# Minibinder design against a DinB family protein

Target, a DinB family protein from a Saprospiraceae bacterium: MKKLILICCIGCTYLVHAQEKTFYTDLDGLVSRNQQQLVGLAQAFSEDQMNWRPAERIRSTGEALWHVAAANYFFMMSMGAKIPEDVDLVNMEKITGKANIVDAVEKSFAFLHDQVNMDKDADLNEVIKLSFGDFTRRSLLMLILEHSGEHKGQLIAYARSNGVVPPWSE

Starting binder, 73 residues: NEARLLYMFGLAFVIADLGDSVMDAAIRDLEDLKNDPDIDKDDVKDVVRFFLKQTASASDEHRDAMRQVLAEL

Predicted complex (target, then binder):
């Protein structure tokens, strides 16, 4: 009975680790799709359209784009990652110009992919205590996907509102 | 303390996307920073001003609470 219980416990540990590696592969694929589409949208807008907004209190095109970048850094920092020294998170709102905005988005997703890849043996059930709630590592990684997807949807609407065709729709 | 401040700057970017209960928690954190004698009051002022800038769409109640924290610094 004790040997059978030990064998069952080892088997459950193996299955949990296998599922965690599959999760990271699936997450990476979906995040990479959002990244490719967000970069494509950013490149499809004109320089002037970076300043366009649907209303005064709603983020402009450029603001929505660097906001995704800033959020990527925030969520990874919340999981213990160190922000690169060449990233000035506090002053990201001062980024102006299409090329600089595209670069900020690309750098933040590169950072995200590097951190996720470095941590892919980490325990997805680890509870991370934030000031506004307790989250599993899994749920914070899912929030990164959800958040970038939410703003992708926003930017598709912005693109269509300005006569810009999302590049994957052509 | 630098990590706490950087966390709060990062939170300000996403806070409006996360809902009203998160705003309540963030304001409580700003009050805790205000009351912490080990944290430079000018740094807390900068964080609160940044929150006000990033949360233009927040309710008048939440924005008034943040203004009150700033006024008490």
């Amino acid at each position: 009975m004790k040997k059978l219980i030990l064998i069952c416990c080892i088997g459950c540990t193996y299955l949990v680790h296998a599922q965690e590696k599959t999760f990271y592969t699936d997450l990476d694929g979906l995040v990479s799709r959002n990244q490719q589409q967000l970069v494509g949208l950013a490149q499809a807008f004109s320089e002037d359209q970076m300043n366009w907004r649907p209303a005064e209190r709603i983020r402009s095109t450029g603001e929505a784009l660097w906001h995704v970048a800033a959020a990527n850094y925030f969520f990874m920092m919340s999981m213990g990652a160190k922000i690169p020294e060449d990233v000035d998170l506090v002053n990201m709102e001062k980024i102006t110009g299409k090329a600089n905005i595209v670069d900020a988005v690309e750098k933040s997703f590169a950072f995200l992919h590097d951190q996720v890849n470095m941590d892919k043996d980490a325990d997805l059930n680890e509870v991370i205590k934030l000031s506004f709630g307790d989250f599993t590592r899994r749920s914070l990684l899912m929030l990164i996907l959800e958040h970038s997807g939410e703003h992708k949807g926003q930017l598709i609407a912005y693109a269509r509102s300005n006569g810009v065709v999302p590049p994957w729709s052509e | 303390n630098e990590a706490r401040l950087l966390y709060m700057f990062g939170l300000a970017f996403v806070i409006a996307d996360l809902g009203d209960s998160v705003m309540d928690a963030a304001i409580r954190d700003l009050e805790d920073l205000k009351n912490d004698p080990d944290i430079d009051k000018d740094d807390v002022k900068d964080v609160v001003r940044f929150f006000l800038k990033q949360t233009a769409s927040a309710s008048d109640e939440h924005r008034d609470a943040m203004r009150q924290v700033l006024a008490e610094l």

Binder helix 1 lies across a hydrophobic target surface that includes Trp66, Phe74, Met77 and Leu89, and reaches a polar cluster of Arg59, His67, His147 and His151. Helix 2 meets the target's Ser131–Phe132 loop, and helix 3 approaches its Glu93.

All structures and binding outcomes here are computed predictions, not laboratory measurements. Each variant is made from, and compared with, the best design so far, called the template.

## The hydrophobic face and polar cluster

The first variant combines F9K and V22A. Binder Phe9 rests against target Val90, and Val22 against target Phe132. The pair outperforms the starting design in silico and becomes the template. Lys9 still reaches Val90, while Ala22 only grazes Phe132. Binder Val14, Ile15 and Phe50 gain contacts with target Phe75, Phe132 and Val90, respectively. Closer seating may explain the gain, though neither mutation is isolated.

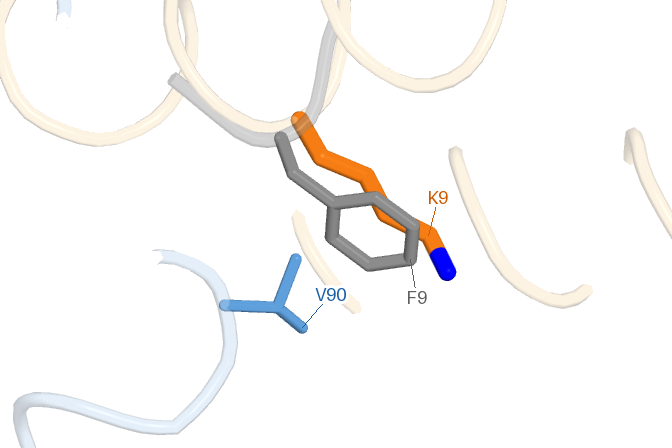
F9K beside target Val90, with the old side chain gray, the new one orange and target residues blue. Each close-up shows one of several predicted models, with close polar atoms joined by dashes; the text goes by what most predictions agree on, which may be fewer bonds.

G10V, L11M and Q54Y come next. Binder Gly10 skims target Phe74 and Leu89, Leu11 lies against Phe74 and Phe132, and Gln54 hydrogen-bonds to Glu93. In silico, this variant underperforms. Val10 contacts Phe74, Met77 and Leu89, and Met11 and Tyr54 keep their predecessors' partners, but binder Tyr7 loses its hold on target Leu130 and Ser131. Added bulk beneath helix 1 may shift it away from that loop.

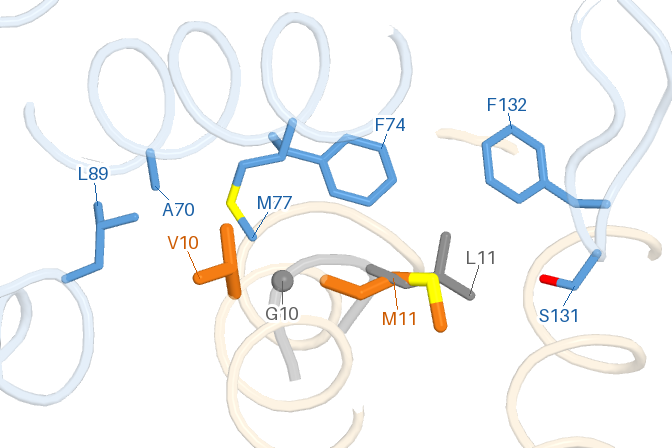
L11M and G10V near target Phe74, Met77, Leu89 and Phe132.

Y7N, D17Q and Q54R alter three polar contacts. Binder Tyr7 touches target Phe74 and Leu130 and hydrogen-bonds to Ser131. Asp17 forms a salt bridge with Arg59 and hydrogen-bonds to the histidines, and Gln54 bonds to Glu93. The template again holds, as the variant underperforms in silico. Arg54 gains a salt bridge to Glu93, but Asn7 reaches only Met77. Gln17 keeps the histidine bonds and adds Glu150, yet loses the Arg59 bridge, while binder Phe13 loses its backbone bonds to Arg59 and His67. The losses along helix 1 probably outweigh the additions.

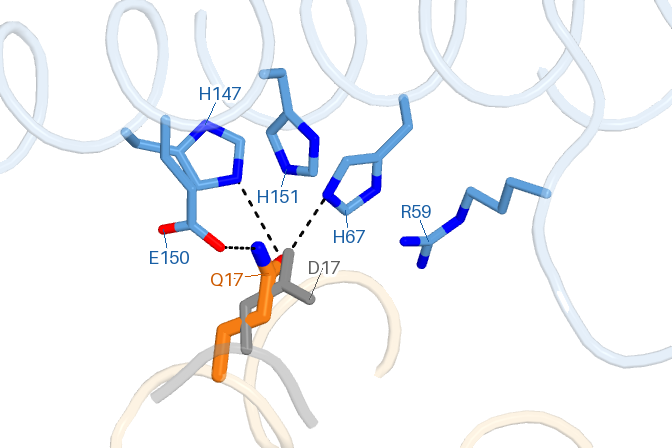
D17Q among target Arg59, His67, His147, Glu150 and His151.

## The supporting helices and nearby polar contacts

L33I changes a helix 2 residue that has no lasting contact with the target. The variant is level with the template in silico and is not kept. Ile33 also stays clear of the target, consistent with a conservative swap outside the interface.

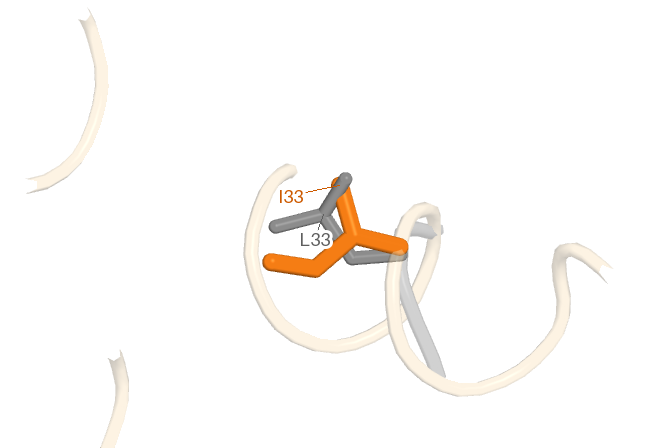
L33I, with no target residue near enough to draw.

F50V and D60E replace binder Phe50, which leans on target Val90, and Asp60, which forms a salt bridge with target Arg57. Together they underperform in silico. Val50 and Glu60 only brush those partners. Valine probably lacks the reach of the ring, and glutamate, despite keeping the charge, may place it less well.

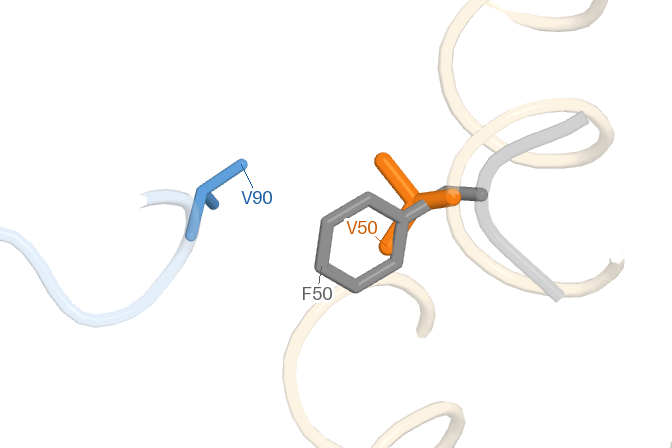
F50V beside target Val90.

D17L, F50L and D60V revisit those Val90 and Arg57 contacts, along with binder Asp17 in the polar cluster. This variant underperforms in silico by a wide margin. Leu17 lies against target Leu143, Glu146 and His147 but cannot hydrogen-bond through its side chain. Leu50 leaves Val90, and Val60 makes no stable contact. Losing both salt bridges and putting a hydrocarbon among polar groups is a likely cause.

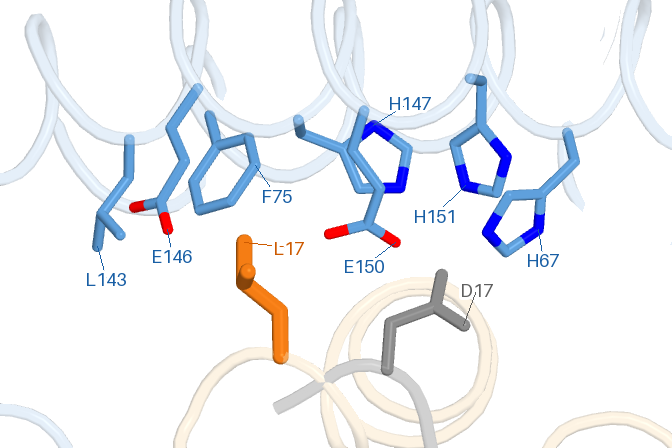
D17L near target His67, Leu143, Glu146, His147 and His151.

Another variant carries D17N, L18V and S57W. Besides Asp17 and its polar network, it affects binder Leu18, which contacts target Phe132, and binder Ser57, which grazes target Arg57. The in silico result is a large underperformance. Asn17 holds only His147, Val18 still meets Phe132, and Trp57 gains no firm contact. Asparagine nearly matches aspartate in shape, so the missing charge is a plausible cause, although the other mutations may contribute.

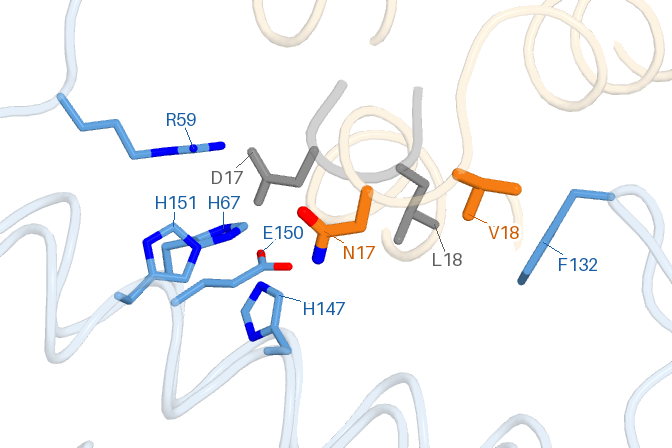
D17N and L18V with target Arg59, His67, Phe132, His147 and His151.

## Helix 1 and the flanking loops

K9Y and V14M enlarge binder Lys9, beside target Val90, and Val14, which sits against Ala71, Phe74 and Phe75. The variant neither outperforms nor underperforms in silico, so the template stays. Tyr9 keeps Val90, and Met14 extends to His147 while retaining the old partners. Binder Tyr7 loses its bond to the Ser131 backbone, and such small losses may cancel the added contact.

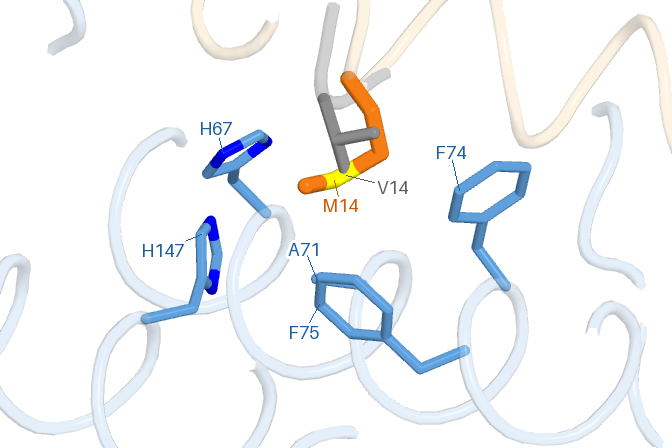
V14M against target Ala71, Phe74, Phe75 and His147.

In K9M, I15M and A58Q, the original binder residues contact target Val90, Phe132 and, through a backbone hydrogen bond, Arg57, respectively. The combination underperforms the template in silico. Met9 and Gln58 preserve their contacts, while Met15 leaves Phe132. Binder Asp17 loses its Arg59 bridge and sits near the like-charged Glu150, so the cost may arise indirectly, in the polar cluster.

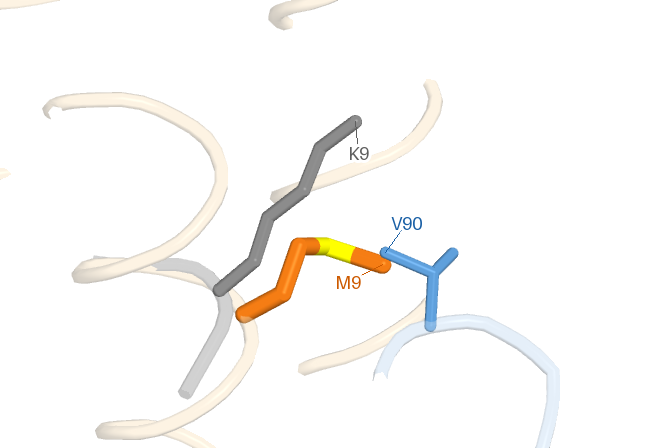
K9M beside target Val90.

L6K, Y7N and D29E change binder Leu6, which touches target Met77, Tyr7, which spans Phe74, Leu130 and Ser131, and Asp29, which hydrogen-bonds to Ser131. In silico, the variant falls far short of the template. Lys6 loses Met77, Asn7 only skims Phe74 and Met77, and Glu29 touches Ser131 without bonding to it. Polar side chains probably leave this hydrophobic patch poorly covered.

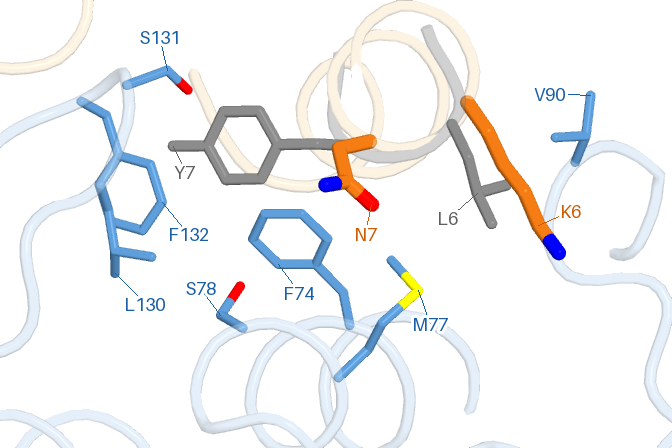
Y7N and L6K near target Phe74, Met77, Leu130 and Ser131.

Y7F alone removes the hydroxyl from binder Tyr7, the residue that bonds to target Ser131 and contacts Phe74 and Leu130. In silico performance is essentially unchanged, and the template is retained. Phe7 keeps Phe74 and Leu130 and adds Ser78, but the Ser131 bonds disappear, as does binder Asp17's bridge to Arg59. The ring appears to matter more than the hydroxyl, and losing that bridge evidently need not be costly.

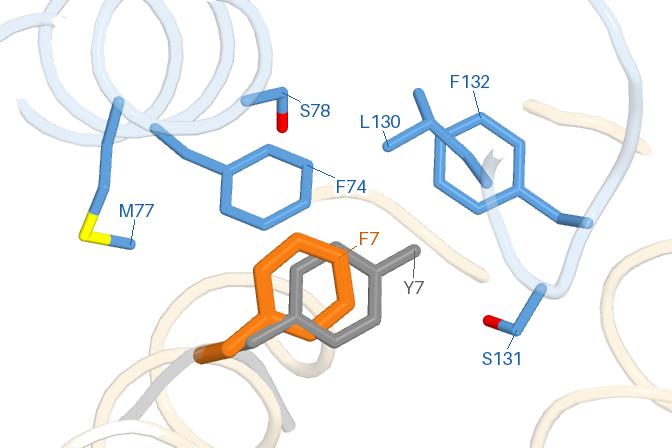
Y7F among target Phe74, Ser78, Leu130 and Ser131.

L6F puts a ring where binder Leu6 meets target Met77. It ties with the template in silico and is set aside. Phe6 also reaches target Ile83, Leu89 and Val90, but binder Tyr7 loses Leu130 and Asp17 sits near Glu150. The position seems to accept a larger hydrophobic group without net benefit.

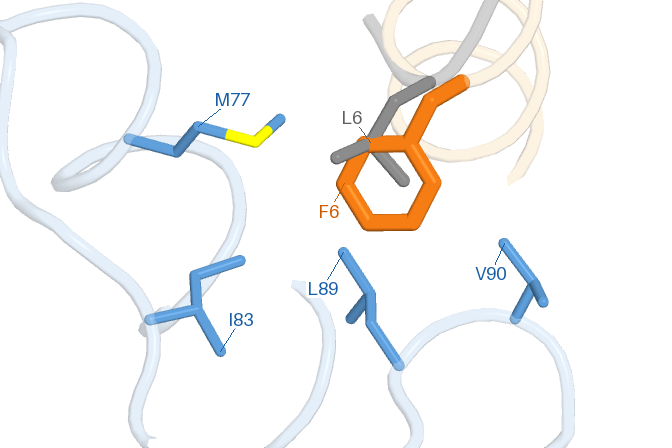
L6F with target Met77, Ile83, Leu89 and Val90.

V14G, D29G and A56R affect separate regions. Binder Val14 contacts target Ala71, Phe74 and Phe75, Asp29 bonds to Ser131, and the Ala56 backbone bonds to Arg57. The variant underperforms heavily in silico. Its placement on the target is too uncertain for contacts to be assigned. The glycines remove interacting side chains and could weaken their helices, and Arg56 might repel target Arg57, but these explanations remain guesses.

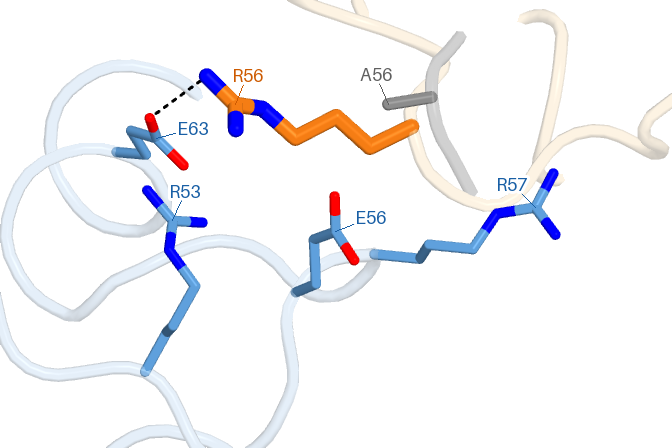
A56R with target Arg53, Glu56, Arg57 and Glu63.

I15A shortens binder Ile15, which contacts target Phe132. This single mutation outperforms the template in silico and is carried forward. Ala15 makes no lasting target contact, while Ala25 in binder helix 2 now meets Phe132. Binder Tyr7 and Phe13 lose Leu130 and Val90, respectively. The contacts alone do not explain the gain; alanine's strong helix preference or reduced crowding may contribute.

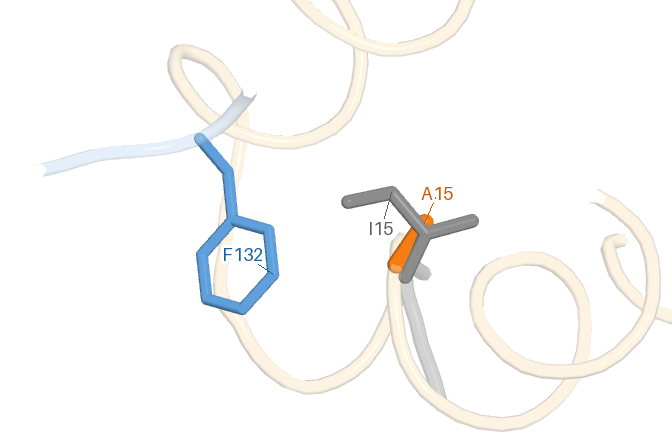
I15A beside target Phe132.

A3E, Y7F and L33I are then combined. Binder Ala3 and Leu33 lie clear of the target, while Tyr7 touches Phe74 and bonds to Ser131. Outperforming the template in silico, this variant replaces it. Phe7 contacts Phe74, Ser78 and Leu130, whereas Glu3 and Ile33 remain outside the interface. Y7F and L33I are each neutral on the earlier template, and A3E is never tried alone, so no one mutation can be credited. Glutamate near the start of helix 1 could stabilize it.

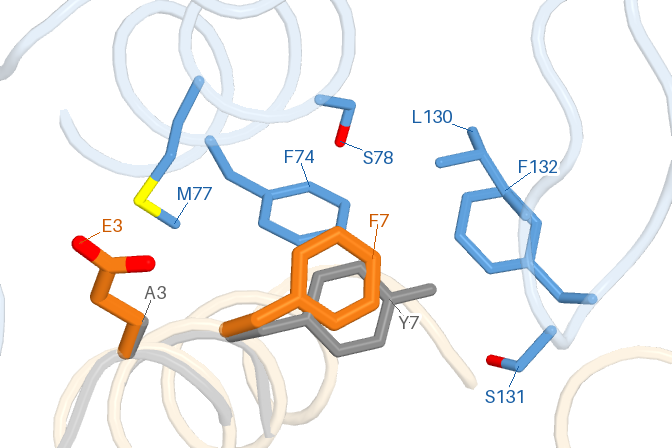
Y7F and A3E, with target Phe74, Met77, Ser78, Leu130 and Ser131.

## The complete interface

That variant is the overall best, carrying A3E, Y7F, F9K, I15A, V22A and L33I. It far outperforms the starting design in silico, and its interface is predicted with confidence.

Final binder: NEERLLFMKGLAFVAADLGDSAMDAAIRDLEDIKNDPDIDKDDVKDVVRFFLKQTASASDEHRDAMRQVLAEL

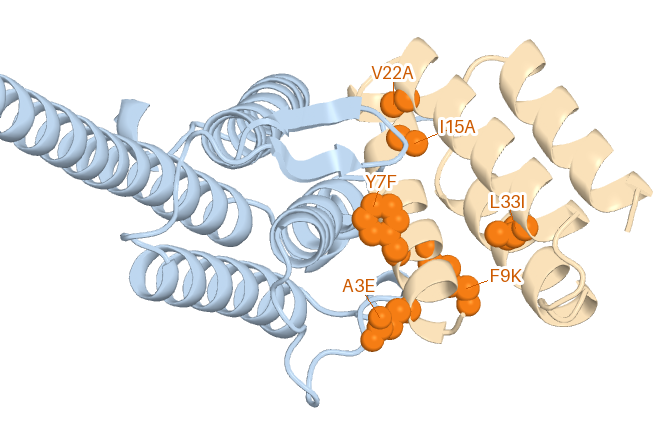
The final complex, with the target pale blue, the binder pale orange and side chains that differ from the start as orange spheres.

The predictions favor a hydrophobic face on binder helix 1. Leucine or phenylalanine at position 6 covers target Met77, and an aromatic ring at 7 meets Phe74 and Leu130. Binder Leu11, Phe13, Val14 and Leu18 complete the face, with methionine apparently tolerated at 14. Small residues are favored at 15 and, less certainly, at 10 and 22, while lysine serves at 9.

Aspartate at binder position 17 is the favored partner for target Arg59 and the histidines. Every variant replacing it underperforms in silico, though each has other mutations too. Around the edge, the best models pair binder Asp29 with target Ser131, Phe50 with Val90, Lys53 and Gln54 with Glu93, and Asp60 with Arg57.

The predictions argue against small polar or charged replacements at positions 6 and 7, neutral residues at 17, new glycines in the contacting helices, and shortening Phe50, although this evidence comes from combined mutations. Extra contacts alone do not ensure better predicted binding.